# Designing a Minibinder Against an HMG Box Domain

The target is the HMG box domain-containing protein from Diversispora, and the binder is a small single-chain minibinder.

Target sequence: MDLQTRANNLLINLNIHPPPNIENVINSKNFKKSSRRHGNYTGFKLLRFNVANKSKLLGENNPFIISKISNFLWENSTKREKSEYIDLAKRIKALLRNKKMTIP

Starting binder design: QMFVIEAVSEEGTDESELKANKLLNNFLIEQSKKGISVYLHPDYPDSFVIKGPEKKLKKFEKKLKKNGLRLEYYQQ

The predicted pose of the binder on its target:
Amino acid sequence: MDLQTRANNLLINLNIHPPPNIENVINSKNFKKSSRRHGNYTGFKLLRFNVANKSKLLGENNPFIISKISNFLWENSTKREKSEYIDLAKRIKALLRNKKMTIP
Amino acid sequence: QMFVIEAVSEEGTDESELKANKLLNNFLIEQSKKGISVYLHPDYPDSFVIKGPEKKLKKFEKKLKKNGLRLEYYQQ
């Protein structure tokens, strides 16, 4: 199956709006806790994270497909849809700063 | 030799992170066209694994710096 057909199948089957609940993001095993102080939790980064996770669940692990789909979905999301991811990123940043998140 | 890489934004805005993703994707596509092994890191969805040599990463790092971006990488 060619890459374009796989990308189209992914777009048809992905539902990435609204974003996941904050608990589902923070508690996911692949949520990367980075020492980077800036931009680790932007709205785009969270959309990309959601795309990557859902793509893997659908059996798609090709990095070029995941990256292109993420760019497409972000660029074609409405202002409201983007703001939901941006707000989630703000809430995650605030939660991690206040809570001193620890690994179990 | 295999490297784990990630393009990161110093500014930390959505626009700059999108730019980082686009530039990294273009780089990875060009490497793949040359037959270089590239895949998504199994644990870190923001990271990719690519076959060396390191000097191509240094060259790409310079390109990212011109765009206000940074390449993070380490040898696997």
């Amino acid at each position: 199956m060619d890459l374009q057909t796989r990308a189209n199948n992914l777009l048809i089957n992905l539902n990435i709006h609204p974003p996941p609940n904050i608990e589902n993001v923070i508690n996911s095993k692949n949520f990367k806790k980075s020492s980077r102080r800036h931009g680790n939790y932007t709205g785009f980064k969270l959309l990309r994270f959601n795309v990557a996770n859902k793509s893997k669940l659908l059996g798609e692990n090709n990095p070029f497909i995941i990256s292109k789909i993420s760019n497409f979905l972000w660029e074609n999301s409405t202002k409201r849809e983007k703001s939901e991811y941006i707000d989630l990123a703000k809430r995650i940043k605030a939660l991690l700063r206040n809570k001193k998140m620890t690994i179990p | 030799q295999m490297f784990v890489i990630e393009a990161v934004s110093e500014e930390g805005t959505d626009e700059s992170e999108l730019k980082a993703n686009k530039l990294l994707n273009n780089f990875l596509i060009e490497q793949s066209k040359k037959g270089i092994s590239v895949y998504l890191h199994p644990d870190y969805p923001d990271s990719f694994v690519i076959k060396g040599p390191e000097k191509k990463l240094k060259k790409f790092e310079k390109k990212l710096k011109k765009n206000g971006l940074r390449l993070e990488y380490y040898q696997q």

The structures here are computed, and so are the verdicts on binding: no laboratory affinity measurement stands behind any of them.

## Val38→Pro

Q: Val38 sits on the binder's second strand, where it only grazes the target's Pro63 and Phe64. What happens when the substitution Val38→Pro puts a proline there?

A: The substitution is predicted to be tolerated, with affinity about level with the starting design, which stays the running best. Pro38 rests against the target's Phe64. Both side chains are compact and nonpolar, which probably explains why the exchange matters so little.

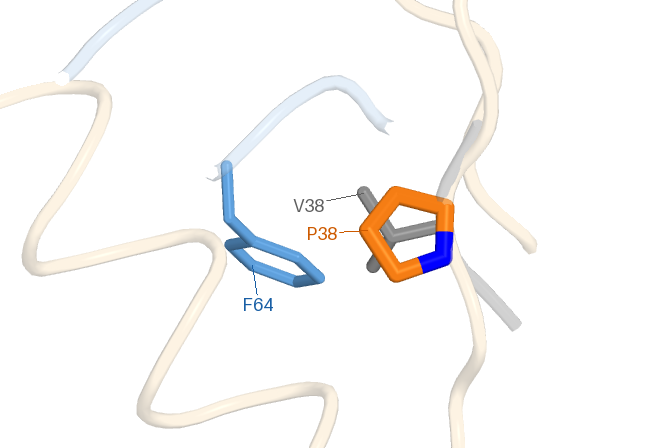
Close-up of Val38→Pro beside the target's Phe64, with the old side chain in gray, the new one in orange and the target in blue. Each close-up shows one of several predicted models, with close polar atoms joined by dashes; the text follows the consensus of the predictions, so the two can differ.

## Asp14→Ser

Q: Asp14, on the binder's first helix, hydrogen-bonds through its side chain to the target backbone at Gly43 and Phe44, and also lies against Trp74. Can the smaller, uncharged serine of Asp14→Ser stand in for it?

A: Predicted affinity barely moves, so the running best is unchanged. Ser14 keeps the modelled hydrogen bonds to the backbone of Gly43 and Phe44, as well as the contact with Trp74. Elsewhere, binder Glu15 and Glu17 gain polar contacts with Trp74 and Lys45, while Asn25 loses its touch on Ser67. The likely reason for the small effect is that serine, like aspartate, can hydrogen-bond.

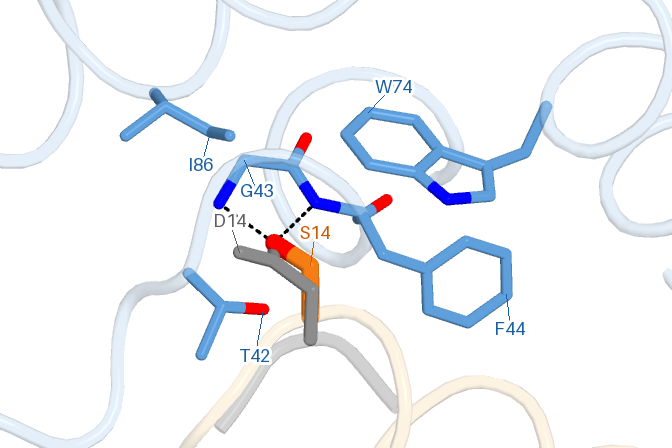
Close-up of Asp14→Ser with the target's Thr42, Gly43, Phe44, Trp74 and Ile86.

## Leu28→His

Q: Further along the same helix, Leu28 presses its greasy side chain against the target's Phe64. Would the aromatic ring of Leu28→His serve as well?

A: This design is predicted to bind more weakly, and Leu28 stays in the running best. His28 still meets Phe64, but binder Ser32 loses its own contact with that residue. Histidine is more polar than leucine, which is probably a poorer match for a hydrophobic partner.

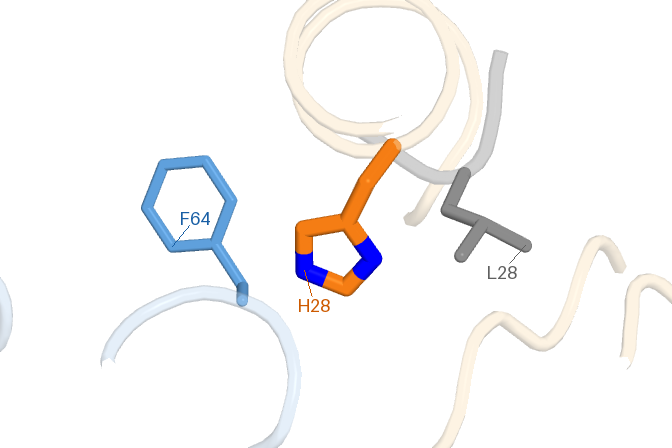
Close-up of Leu28→His beside the target's Phe64.

## Glu17→Lys

Q: Glu17, also on the first helix, lies against the target's Thr42 and Lys45. What does reversing its charge with Glu17→Lys do?

A: The substitution is predicted to impair binding, and it is not kept. Lys17 still touches Thr42 but no longer Lys45. Contacts also shift farther away, including the loss of a hydrogen bond from the binder's backbone at Pro45 to the target's Arg48. A plausible reason is repulsion, since a lysine now sits where a glutamate had faced a lysine.

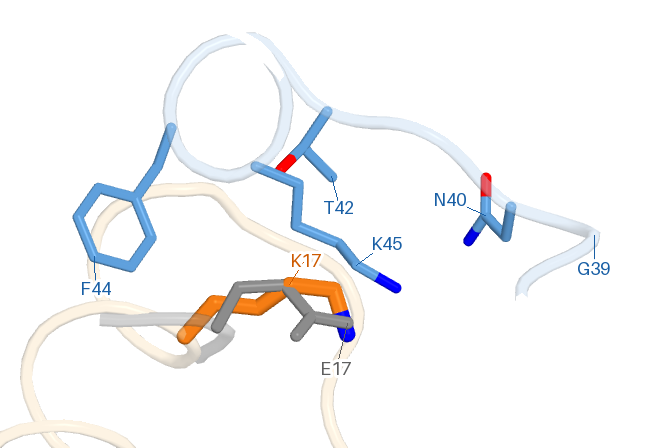
Close-up of Glu17→Lys with the target's Gly39, Asn40, Thr42, Phe44 and Lys45.

## Asp14→Lys, Leu28→Met and Arg70→Lys

Q: Three substitutions now arrive together. Asp14 holds the backbone of the target's Gly43 and Phe44, Leu28 covers Phe64, and Arg70, on the binder's fourth strand, has no lasting contact. How does the design fare with Asp14→Lys, Leu28→Met and Arg70→Lys?

A: The combination is computed to be strongly unfavorable, and none of it is carried forward. The prediction settles on no reliable placement for the complex, so there are no new contacts to interpret. Asp14→Lys replaces a negative charge with a positive one near a lysine-bearing surface, which makes it a suspect, but nothing here separates its effect from the other two.

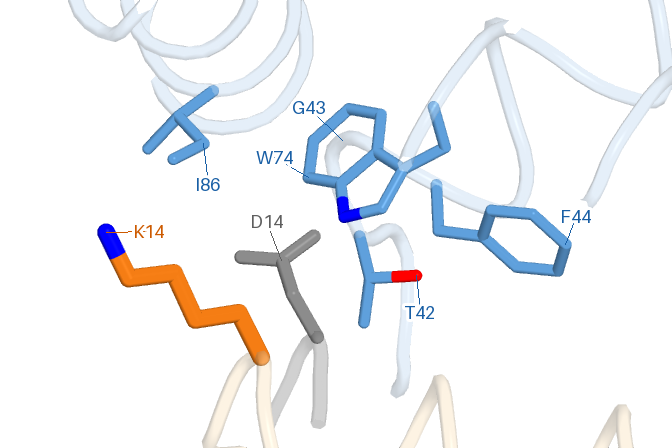
Close-up of Asp14→Lys with the target's Thr42, Gly43, Phe44, Trp74 and Ile86.

## Val8→Asn

Q: Val8, on the binder's first strand, makes no lasting contact with the target. Does a polar side chain, introduced by Val8→Asn, find something to do there?

A: This substitution is predicted to improve binding, and the design becomes the running best, now carrying Asn8. The new side chain hydrogen-bonds to the target's Lys45. Binder Glu17 also forms a salt bridge with Lys45, Tyr44 reaches Asn30, and Pro45 meets Ala52. The gain probably owes something to a polar group replacing an idle hydrophobic one beside a charged lysine.

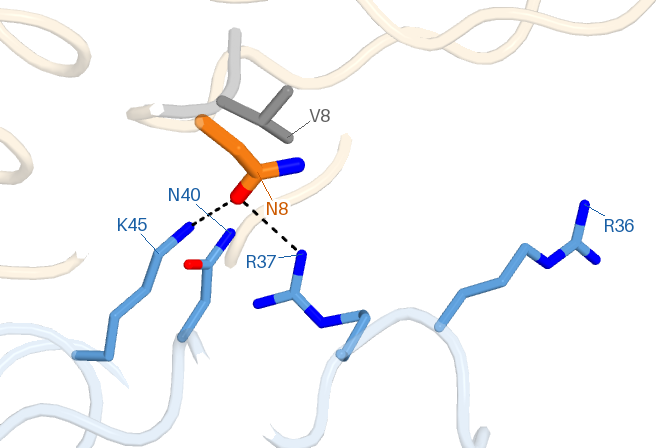
Close-up of Val8→Asn with the target's Arg36, Arg37, Asn40 and Lys45.

## Val38→Arg

Q: In the running best, Val38 rests on the target's Phe64. Proline was an even trade at this position, so what about the long, charged side chain of Val38→Arg?

A: Predicted affinity falls steeply, and Val38 stays. Arg38 still lies against Phe64, but other contacts disappear: Ser32 with Phe64, the backbone hydrogen bond from Pro42 to Lys56, and Tyr44 with Asn30. Arginine's bulk and positive charge probably suit this hydrophobic spot badly, where compact, uncharged valine and proline both fit.

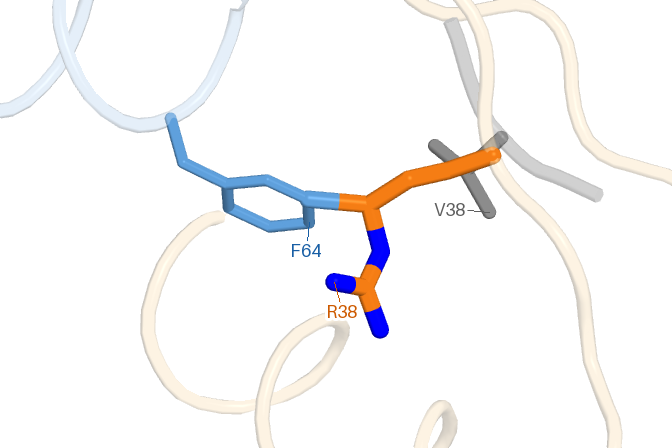
Close-up of Val38→Arg beside the target's Phe64.

## Ser32→His

Q: Ser32, near the end of the first helix, also touches the target's Phe64. Does Ser32→His, with its larger ring, change the picture?

A: Hardly: the design is predicted to bind about as well as the running best, which keeps Ser32. His32 maintains the contact with Phe64, and binder Pro45 picks up one with Asn30. Here histidine replaces a side chain that was already polar, so little hydrophobic character is lost, perhaps why it is easier to accept than at position 28.

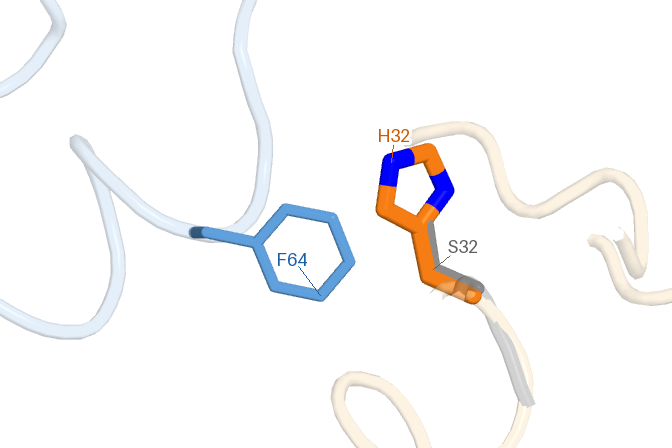
Close-up of Ser32→His beside the target's Phe64.

## Asp14→Met

Q: In the running best, Asp14 hydrogen-bonds to the target backbone at Gly43 and Phe44 and lies against Trp74 and Ile86. If hydrophobic contact is what counts, could Asp14→Met do the job?

A: The substitution is predicted to be severely damaging, and Asp14 is retained. Met14 keeps its contacts with Trp74 and Ile86 but loses the hydrogen bonds to Gly43 and Phe44. New contacts elsewhere, such as Leu40 with Ile66, do not make up for it. Serine, which kept those hydrogen bonds, was tolerated, so their loss is the likely cause.

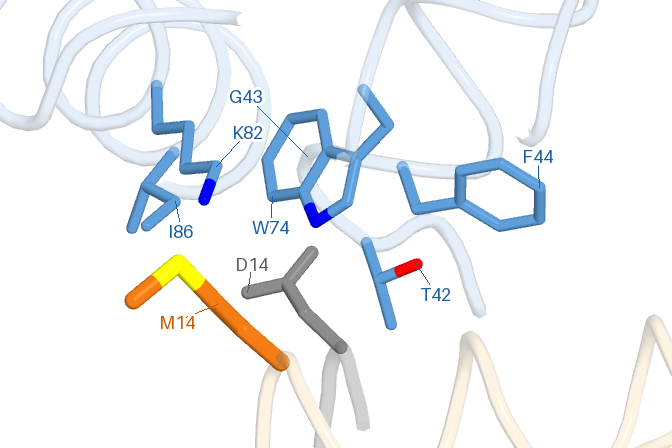
Close-up of Asp14→Met with the target's Thr42, Gly43, Phe44, Trp74, Lys82 and Ile86.

## Pro42→Ser

Q: Pro42 sits in a binder loop, where its backbone hydrogen-bonds to the target's Lys56. What follows from Pro42→Ser?

A: The design is predicted to perform about the same, so proline remains in the running best. Ser42 only skims Lys56, without the steady hydrogen bond. Meanwhile the binder gains polar contacts elsewhere: Ala7's backbone with Lys45, Asn21 with Ser67, and Glu72 with Arg37. These may offset the loss, though the contacts alone cannot prove it.

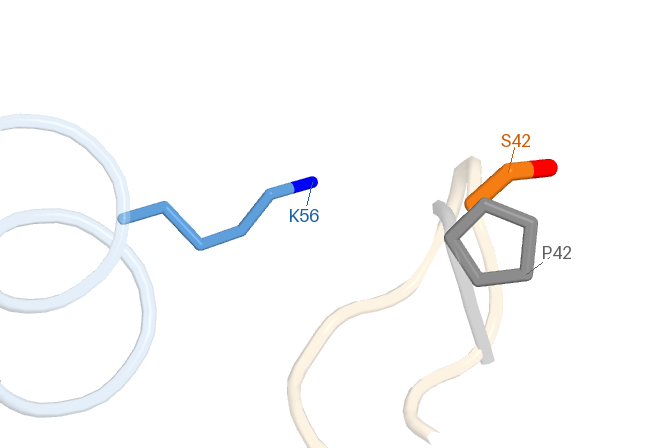
Close-up of Pro42→Ser beside the target's Lys56.

## Thr13→Tyr

Q: Thr13, in the loop leading into the first helix, makes only a glancing contact with the target's Thr42. Would the large aromatic side chain of Thr13→Tyr reach further?

A: It does not, and the substitution is predicted to weaken binding, so Thr13 stays. Tyr13 has no lasting contact with the target. Other binder residues gain some, including Leu18 with Trp74 and Asn21 with Ser67, so the contacts do not explain the decline.

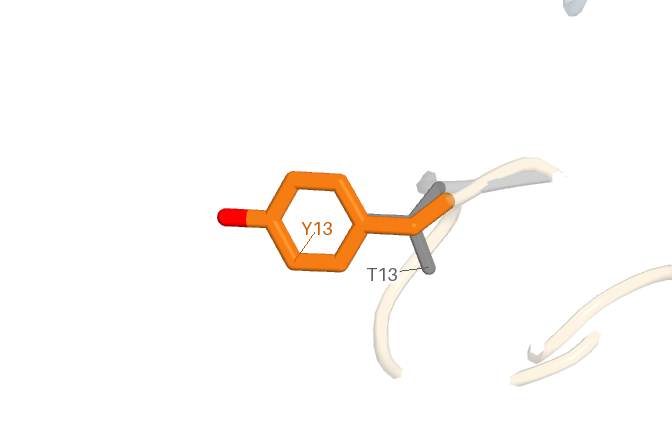
Close-up of Thr13→Tyr, with no target residue near enough to be drawn.

## Leu18→Gln, Val38→Ala and Asp46→Glu

Q: Another set of three. Leu18, on the first helix, covers the target's Phe44, Asn71 and Glu75; Val38 rests on Phe64; and Asp46, in a loop, forms salt bridges with Arg37 and Lys45. What do Leu18→Gln, Val38→Ala and Asp46→Glu do together?

A: They are computed to be highly unfavorable as a group, and all three are dropped. No trustworthy arrangement of the complex emerges, so the new side chains cannot be assigned contacts. Leu18→Gln puts a polar group where a hydrophobic one met Phe44, which could be costly, but the result belongs to the group and not to any one member.

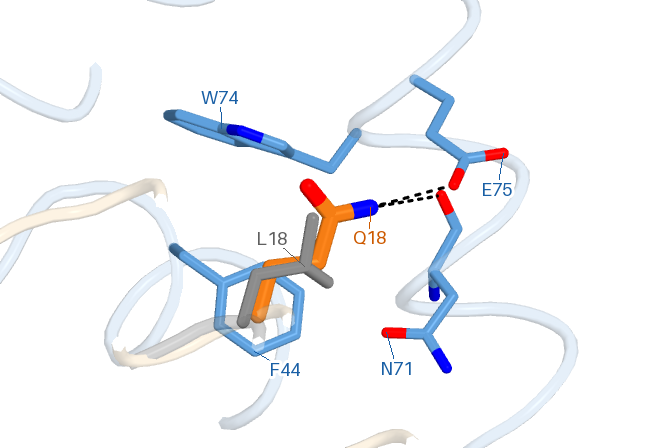
Close-up of Leu18→Gln with the target's Phe44, Asn71, Trp74 and Glu75.

## Pro42→Ala

Q: Back to the loop at Pro42, whose backbone hydrogen-bonds to the target's Lys56. Does the small, nonpolar Pro42→Ala behave like serine did?

A: Not quite: this design is predicted to bind more weakly, and Pro42 is kept. Ala42 retains the backbone hydrogen bond to Lys56, and Asn21 and Glu72 gain the same contacts as in the serine design. The contacts therefore offer no explanation. Blaming the loss of proline's stiffness would not fit either, since serine lacks it too.

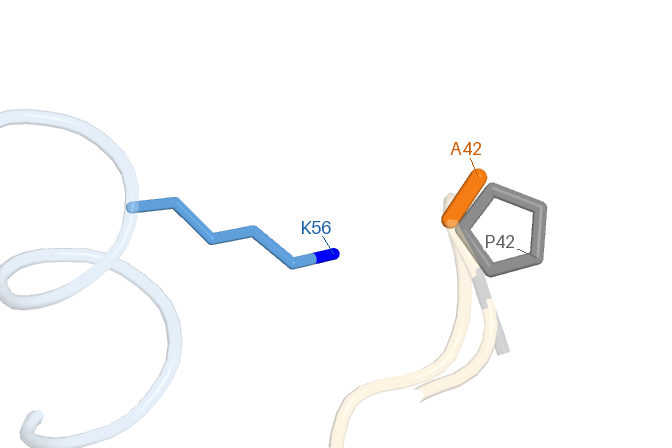
Close-up of Pro42→Ala beside the target's Lys56.

## Asn25→Met, Pro45→Val and Asp46→Glu

Q: Three more substitutions come together. Asn25, on the first helix, touches the target's Ser67; Pro45, in a loop, meets Phe49 and Ala52; and Asp46 bridges to Arg37 and Lys45. How do Asn25→Met, Pro45→Val and Asp46→Glu fare?

A: The set is predicted to be advantageous, and all three join Asn8 in the running best. Met25 still touches Ser67, and Val45 still covers Phe49 and Ala52. Glu46 loses the steady salt bridges and only brushes Arg48, while Asp14 gains contact with Phe44. More hydrophobic surface at position 25 may help, but no single substitution can claim the improvement.

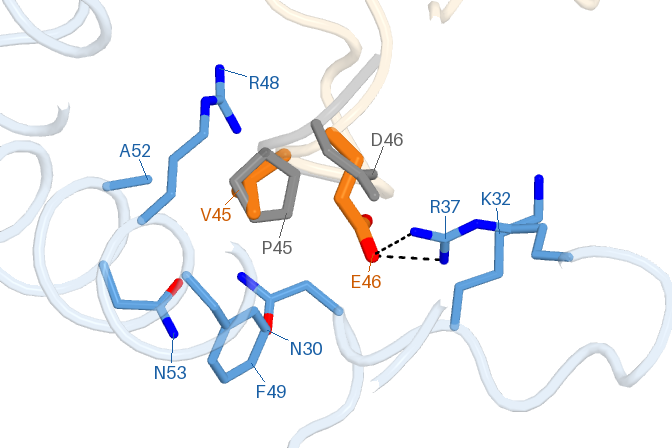
Close-up of Pro45→Val and Asp46→Glu with the target's Asn30, Lys32, Arg37, Arg48, Phe49, Ala52 and Asn53.

## Asp14→Glu

Q: Asp14 still hydrogen-bonds to the target backbone at Gly43 and Phe44, and touches Phe44 and Trp74. What does one more carbon do, in Asp14→Glu?

A: Predicted affinity rises, and Glu14 enters the running best. The hydrogen bonds to the backbone of Gly43 and Phe44 remain, while the side chain now lies against Thr42 and Ile86. Some contacts made by Glu17 and Leu18 are lost. The longer side chain probably helps by adding reach without giving up the charge or the hydrogen bonds.

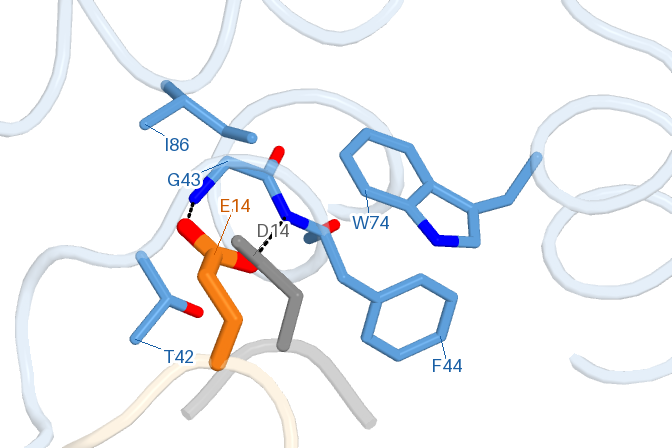
Close-up of Asp14→Glu with the target's Thr42, Gly43, Phe44, Trp74 and Ile86.

## Tyr44→Asp

Q: Tyr44, in a binder loop, lies over the target's Asn30 and Lys32. What if Tyr44→Asp trades that broad ring for a small negative charge?

A: The trade is predicted to be neutral, and Tyr44 stays in the running best. Asp44 has only faint contact with Asn30 and Lys32. Its charge may be attracted to the nearby lysine, which could make up for the lost aromatic surface.

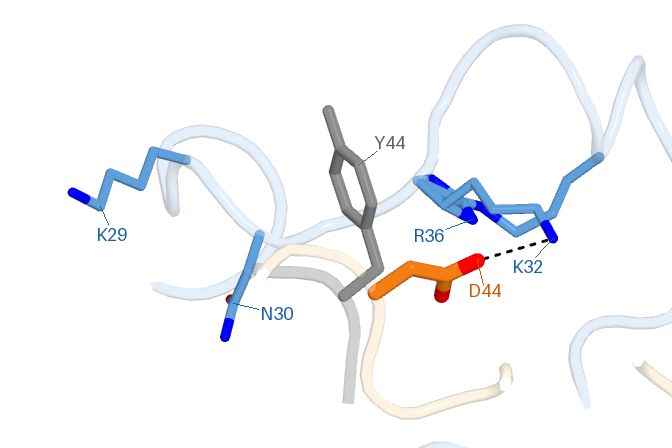
Close-up of Tyr44→Asp with the target's Lys29, Asn30, Lys32 and Arg36.

## The final design

The overall best is the design with Asn8, Glu14, Met25, Val45 and Glu46. It is predicted to bind far more tightly than the starting design, and its modelled interface is a confident one.

Final binder design: QMFVIEANSEEGTEESELKANKLLMNFLIEQSKKGISVYLHPDYVESFVIKGPEKKLKKFEKKLKKNGLRLEYYQQ

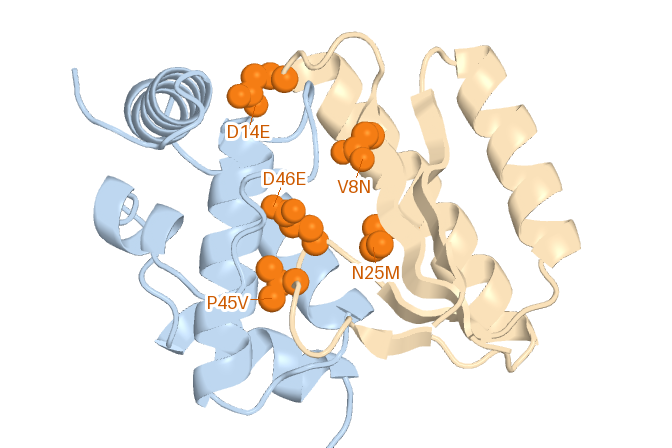
The whole final complex, with the target in pale blue, the binder in pale orange and the side chains that differ from the start as orange spheres.

## What this target wants from a binder

The predictions favor a first helix that combines hydrophobic and polar contacts. Position 14 gives the clearest lesson: it needs a side chain that can hydrogen-bond to the target backbone at Gly43 and Phe44. Glutamate is favored over aspartate, serine roughly matches aspartate, and methionine is strongly disfavored. Lysine appeared only in a failed group, so its own effect is unproven.

Around the target's Lys45, negative or polar side chains look best: glutamate at 17, where lysine is predicted to hurt, and asparagine at 8. Against Phe64, keep leucine at 28 instead of histidine, and something compact and uncharged at 38, avoiding arginine. Position 32 is more forgiving. Leu18 covers Phe44 in the final model, but its importance was tested only within a group.

In the loops, valine at 45 covers Phe49 and Ala52, and it arrived in a favorable set with methionine at 25 and glutamate at 46, whose separate contributions are unknown. Position 44 accepts either tyrosine or aspartate. Proline at 42 is a safe choice, with serine about equal and alanine worse for unclear reasons. A bulky tyrosine at 13 is best avoided.